# Reading mutations at the surface of a response regulator

A cysteine lies on a strand of the target, a DNA-binding response regulator from Pseudomonadota, near a helix rich in small and nonpolar side chains. An 84-residue minibinder covers both. Nothing here is measured in a lab: the structures are computed, and so is every outcome.

Target: MDVSATAPSDVTKVLIIDDDPIICAIATRILSEAGYDVICVANGEDAMDIAWYEAPDIVLLDCGLPGKPGMTLLNEFRASARFRAIPIVMMTSRRSQWSERIAREHGANAYIRKPFDARNLLIEVARVFSGL

Starting binder: MSDLVRIPLPNGGVIIMSREIRRRLIKEAIEESDYSPEEVERIERLVEEITGDKAAARLYIYIGKRLGLSAEQLIAALERIRRQ

Co-folded model of the target and the binder:
């Protein structure tokens, strides 16, 4: 019996970088119910340090982070030798300052709108994790 | 990282944030609650045990209402978190 609180887990871990606690709670519910382990970070300044400590398999990254733009953080992940290849799904509000094409050119693996449709979130996360 | 706190979510998982971000989110958590004064007091007590700051109850109530949780569902979730 796998117990995530007491033993090493082979469960896929998702890091969500978003300062909106409602988005964090919604995405956590969807992903946890599908069997993912989820941790959220509300501020971009600590995101890289937390990623080092938590060792996620997938990152969901908000485009509109206050203080540090999501594009800047995307570039930081891709410049890191450790995280260069990590799957990254960009998340955007209905109003975006940049296009999906630009994000992909900078190394994003996928791009979804907030608030999430549960099916679309799960499809995109599974797709980028599997490398397809 | 020394100034970071972990805020367990009522539906599982955790949000990591600075104390400054937590204070901002608590201030921004505006929700008219149908919870009774007794239920709010129970939530405040549980949140103080979990986080060390009963003011964070505002954030949990805000999240719980936006997730559609009753007061009893939120209290049950907080009790599970406390037992961890």

Each mutant is made from the reference, the best design so far, and compared with it.

## L25F and L59A

Q: Do L25F and L59A improve complementarity with the target?

A: No, predicted binding worsens sharply. These leucines, in the binder's first and third helices, both rest on target P21. The mutant has no reliable pose, so we can only infer that enlarging one and shrinking the other spoils the fit.

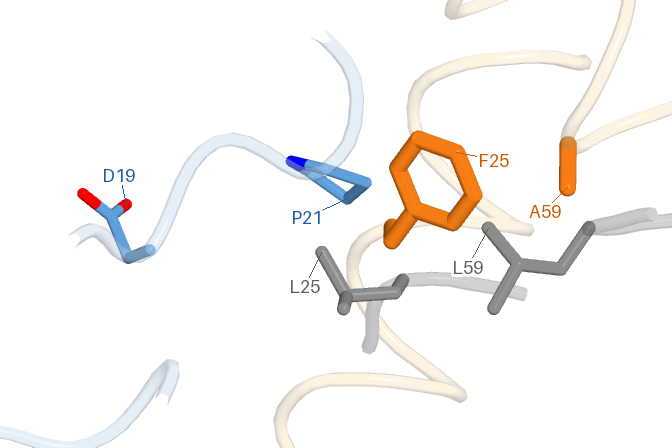
L25F and L59A near target D19 and P21, with old side chains gray, new ones orange and target residues blue. Dashes in these pictures mark polar contacts in a single prediction; the description keeps to bonds found in a majority of the models.

## I16L and R24I

Q: In your view, do I16L and R24I make the binder stick better?

A: No, they make predicted binding far worse, leaving no trustworthy pose. Binder I16, on the second strand, lies against target I39 and I50 and forms backbone hydrogen bonds with C40 and A42. Leucine lacks its strand-friendly beta branch, while R24I removes a first-helix salt bridge to target D19. Either could matter.

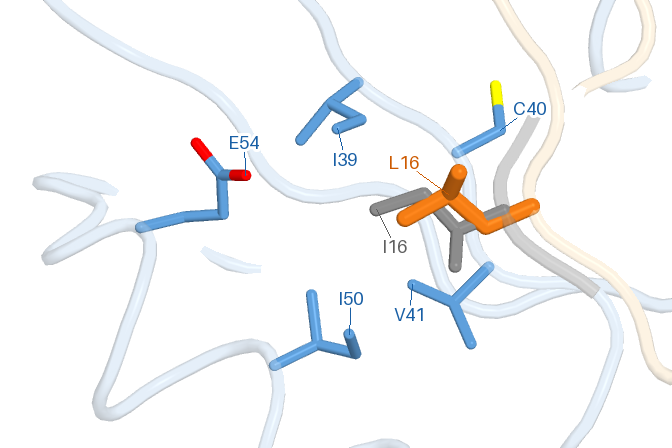
I16L beside target I39, C40, V41 and I50.

## R24E and L67I

Q: If we introduce R24E and L67I, should we expect improvement?

A: No, expect a decline. Glutamate cannot replace arginine's salt bridge to the acidic target D19. In the binder's third helix, L67 sits against target A25, whereas isoleucine only grazes A25, I26 and R29, perhaps because it branches closer to the backbone.

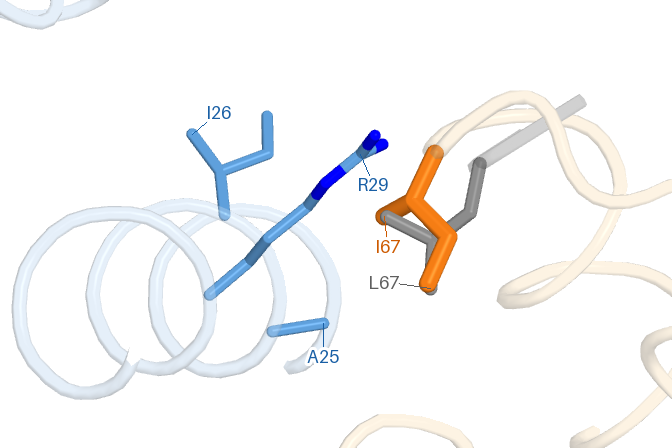
L67I beside target A25, I26 and R29.

## R24H and I63V

Q: Could R24H and I63V give the binder a tighter hold?

A: No, the predicted hold is looser. Histidine also loses the bridge to target D19. In the third helix, binder I63 spans target P21 and I22, but the shorter valine reaches only I22.

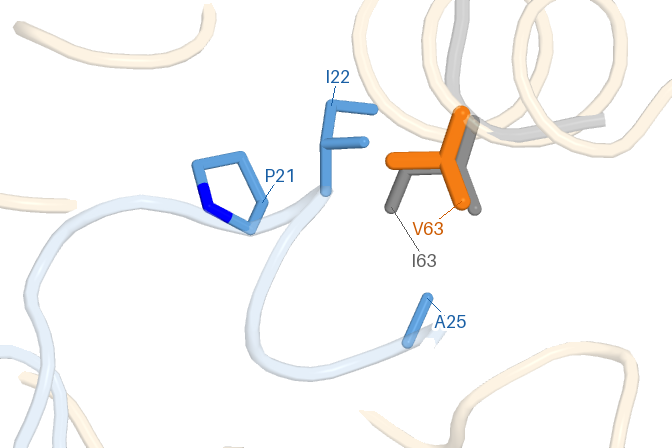
I63V near target P21, I22 and A25.

## L9F and I21L

Q: Do L9F and I21L make the surfaces fit better?

A: No, predicted binding worsens. On the binder's first strand, F9 adds target C24 to leucine's contacts with A25 and T28. First-helix residue 21 shifts from target N43 to A42. Elsewhere, contacts come and go, with those to target I50, P21 and D19 weakened, so the larger ring may displace its neighbours.

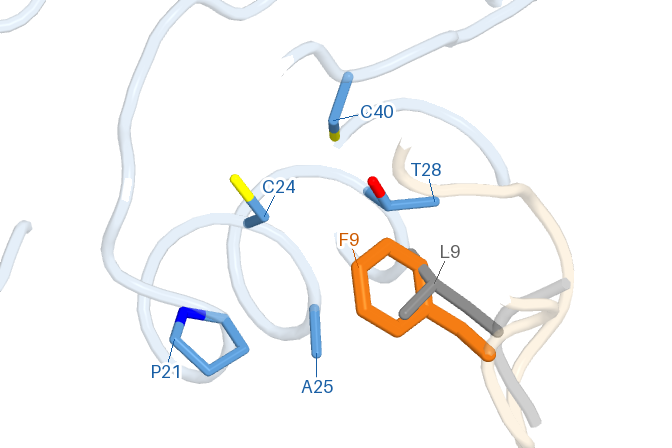
L9F near target C24, A25 and T28.

## G12Q and I16F

Q: Would you expect G12Q and I16F to help the binder stick?

A: No, predicted binding is much worse. Binder G12, on the second strand, brushes target T28, while glutamine makes no lasting contact. F16 keeps isoleucine's contacts and adds target V41, but binder R6 loses its salt bridge to target E54. The ring may crowd that pair.

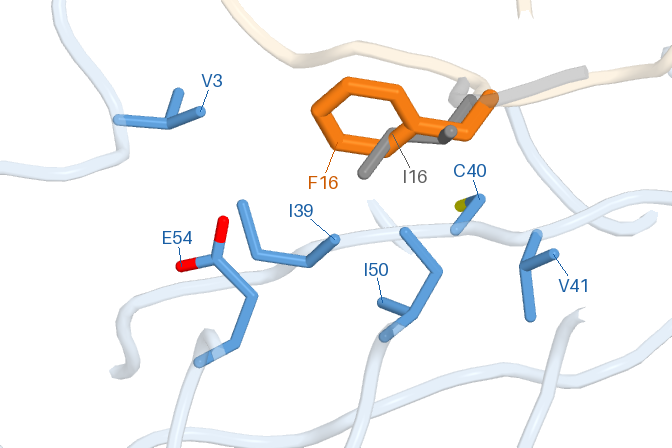
I16F among target I39, V41, I50 and E54.

## N11G and I21Q

Q: Should we expect a better binder from N11G and I21Q?

A: Yes, improvement is expected, and this mutant becomes the reference. Binder Q21 trades isoleucine's packing on target N43 for packing and a hydrogen bond at the A42 backbone, plausibly suiting this loop's polar groups. Glycine gives up the binder loop's hydrogen bond to target A25 and skims T28, R29 and S32. Binder R24's salt bridge disappears too, so it seems dispensable.

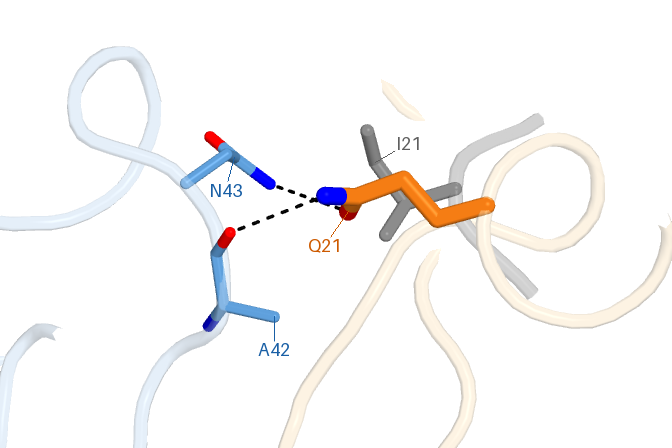
I21Q beside target A42 and N43.

## I15Y and L67R

Q: Could I15Y and L67R tighten the grip?

A: No, the predicted grip is far looser, with no dependable pose. Binder I15, on the second strand, nestles among target P21, C24, C40 and A42, where tyrosine may not fit. R67 would bring positive charge to leucine's place by target A25, I26 and the positive R29.

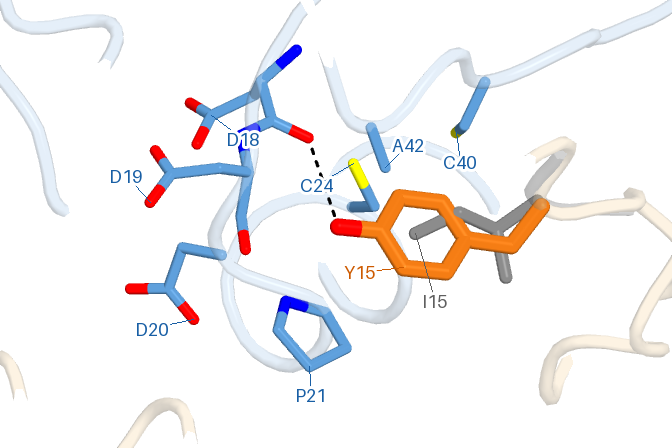
I15Y near target P21, C24, C40 and A42.

## M1N and L59I

Q: Do M1N and L59I improve the match to the target?

A: Yes, predicted binding improves, and both mutations join the reference. At the binder's N-terminus, methionine has no stable contact, while asparagine hydrogen-bonds to target D46. Residue 59 now makes no steady target contact as either leucine or isoleucine. The new bond may help, but is not tested alone.

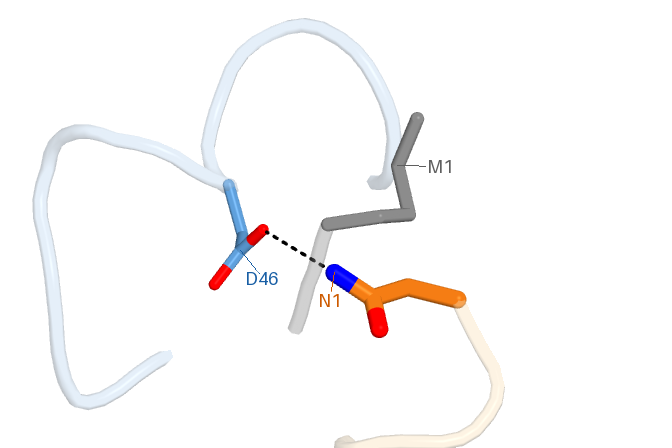
M1N near target D46, with the old binder laid onto the new pose.

## L4W and L25W

Q: What do you think: do L4W and L25W make the binder stickier?

A: No, predicted binding is far worse. First-strand L4 touches target D46; tryptophan adds a hydrogen bond there and reaches D49 and I50. W25 keeps target P21 and adds D19 and A42. However, binder I15 loses target P21 and A42, and binder Q21 loses a hydrogen bond to target N43. The rings may pry the central contacts apart.

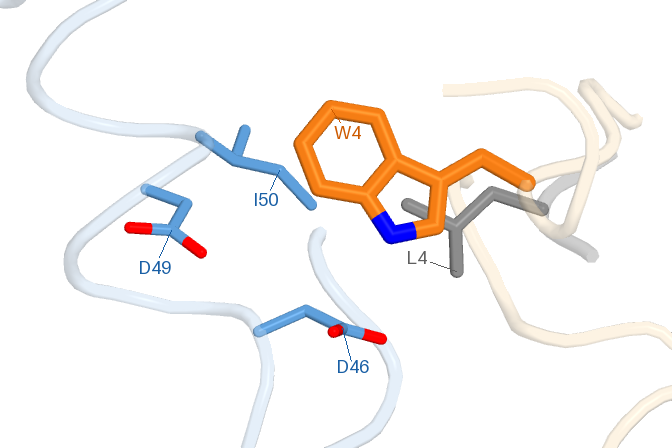
L4W beside target D46, D49 and I50.

## I16Y and Q84F

Q: With I16Y and Q84F, should the binder improve?

A: No, expect a decline. Y16 keeps the strand pairing, adds target V41 and hydrogen-bonds to E54. As with phenylalanine, binder R6 loses its bridge to E54, suggesting that rings here interfere. The binder's last residue, 84, has no lasting target contact in either form.

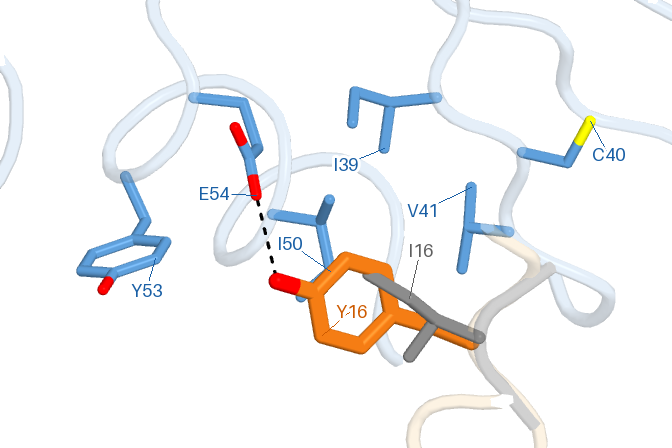
I16Y among target I39, V41, I50 and E54.

## N1F and L9T

Q: Could N1F and L9T strengthen the hold?

A: No, the predicted hold is much weaker. F1 forfeits the hydrogen bond to target D46, and the smaller, polar T9 hardly reaches target T28. Binder I15 also loses target C40 and A42, so leucine at 9 may support the packing nearby.

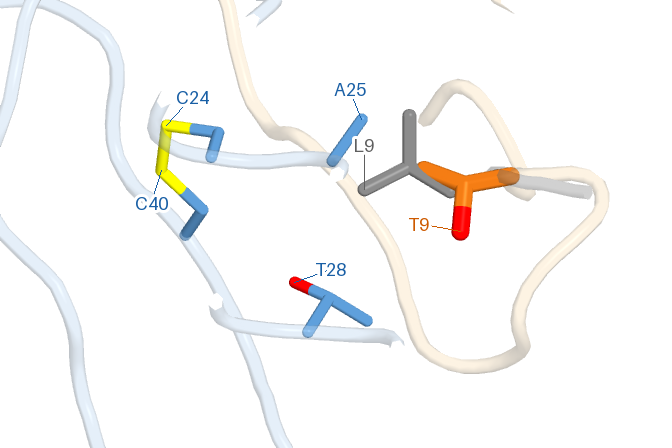
L9T near target A25, T28 and C40.

## R6I and Q21R

Q: Do R6I and Q21R improve complementarity?

A: No, predicted binding falls steeply. Isoleucine removes the first strand's salt bridge to target E54. Binder R21 gains a bridge and a backbone hydrogen bond to target D19, but abandons glutamine's bonds to A42 and N43. The new pairing apparently cannot cover these losses.

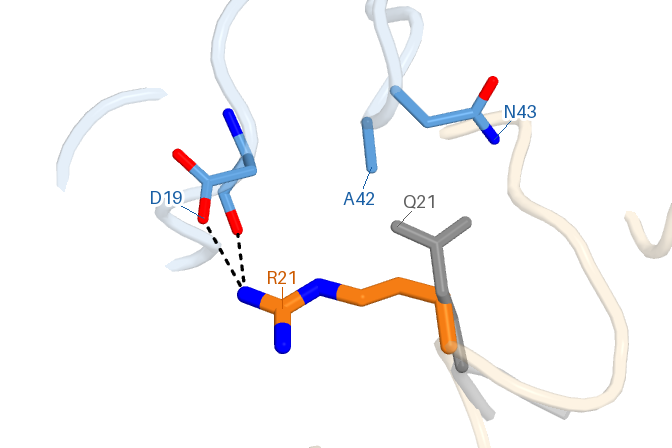
Q21R near target D19, A42 and N43.

## I15L and R66N

Q: Would you say I15L and R66N help the binder stick?

A: Yes, predicted binding improves, making this the reference. Binder L15 keeps target P21, C24 and C40 but releases A42. In the third helix, N66 touches target I22 as arginine does, while binder I63 loses that contact. The contacts do not explain the gain.

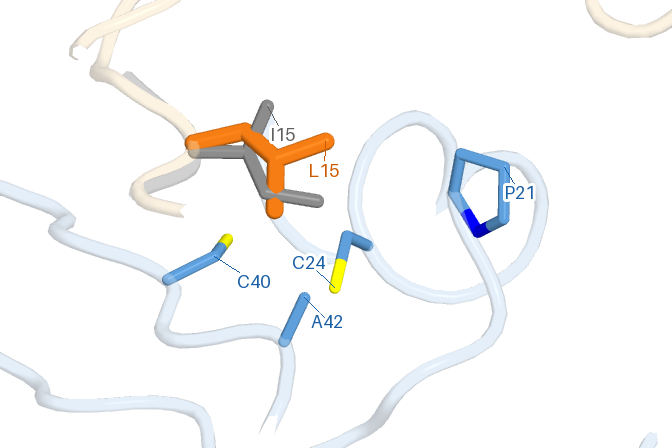
I15L among target P21, C24, C40 and A42.

## G11F and L25Y

Q: If we add G11F and L25Y, should we expect a gain?

A: No, expect a decline. F11 turns the binder loop's glancing contacts into packing on target R29, but binder L67 loses its backbone hydrogen bond there. Y25 keeps target P21 and bonds to the D19 backbone, while binder M17 loses target A42.

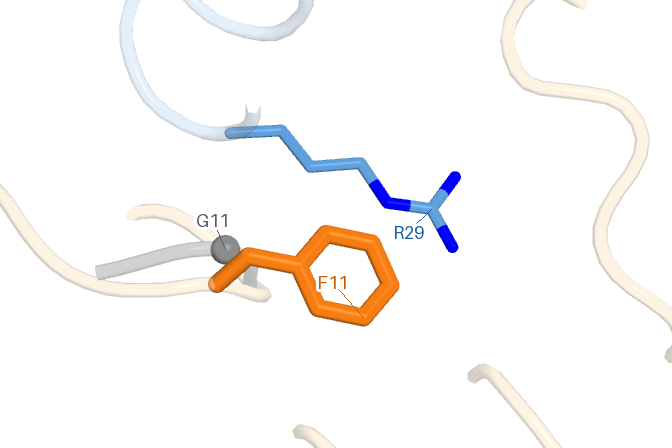
G11F beside target R29.

## R22L and L25Y

Q: Could R22L and L25Y give a firmer hold?

A: No, a looser hold is predicted. Binder residue 22, in the first helix, has no steady target contact before or after. Y25 again bonds to target D19, and binder M17 again loses target A42. The repetition suggests that tyrosine disturbs this packing.

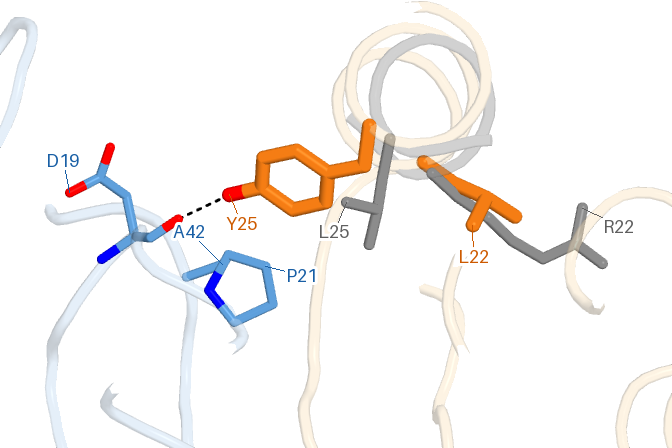
L25Y and R22L, with target D19, P21 and A42.

## What this target wants

The best design carries M1N, N11G, I15L, I21Q, L59I and R66N. Its interface is confidently modelled, and its predicted binding is far better than the start's.

Final binder: NSDLVRIPLPGGGVLIMSREQRRRLIKEAIEESDYSPEEVERIERLVEEITGDKAAARIYIYIGKNLGLSAEQLIAALERIRRQ

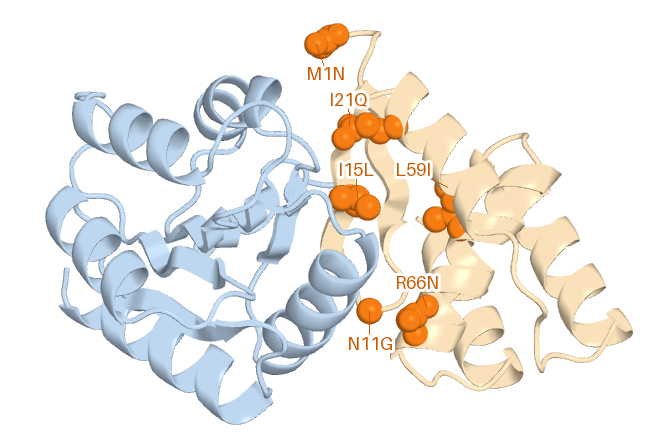
The final complex, target pale blue and binder pale orange, with side chains that differ from the start as orange spheres.

Mutations come in pairs, so individual preferences are inferences. The predictions favor a binder strand whose V14 and I16 pair with the target backbone at V38, C40 and A42. Around it, they favor moderate, nonaromatic side chains: binder L15 on target P21, C24 and C40, I16 on I39 and I50, and M17 on A42. Binder leucines 4, 9, 25 and 67 cover target D46, T28, P21 and A25 respectively, while binder Y62 and N66 rest on target I22.

The favored polar links are binder R6 to target E54 and binder Q21 to target A42 and N43. Binder N1's bond to target D46 is less certain, as it does not persist among the final contacts.

The predictions argue against aromatic rings at binder positions 4, 9, 11, 15, 16 and 25, and against seeking new bonds to target D19 at the expense of the contacts around target A42.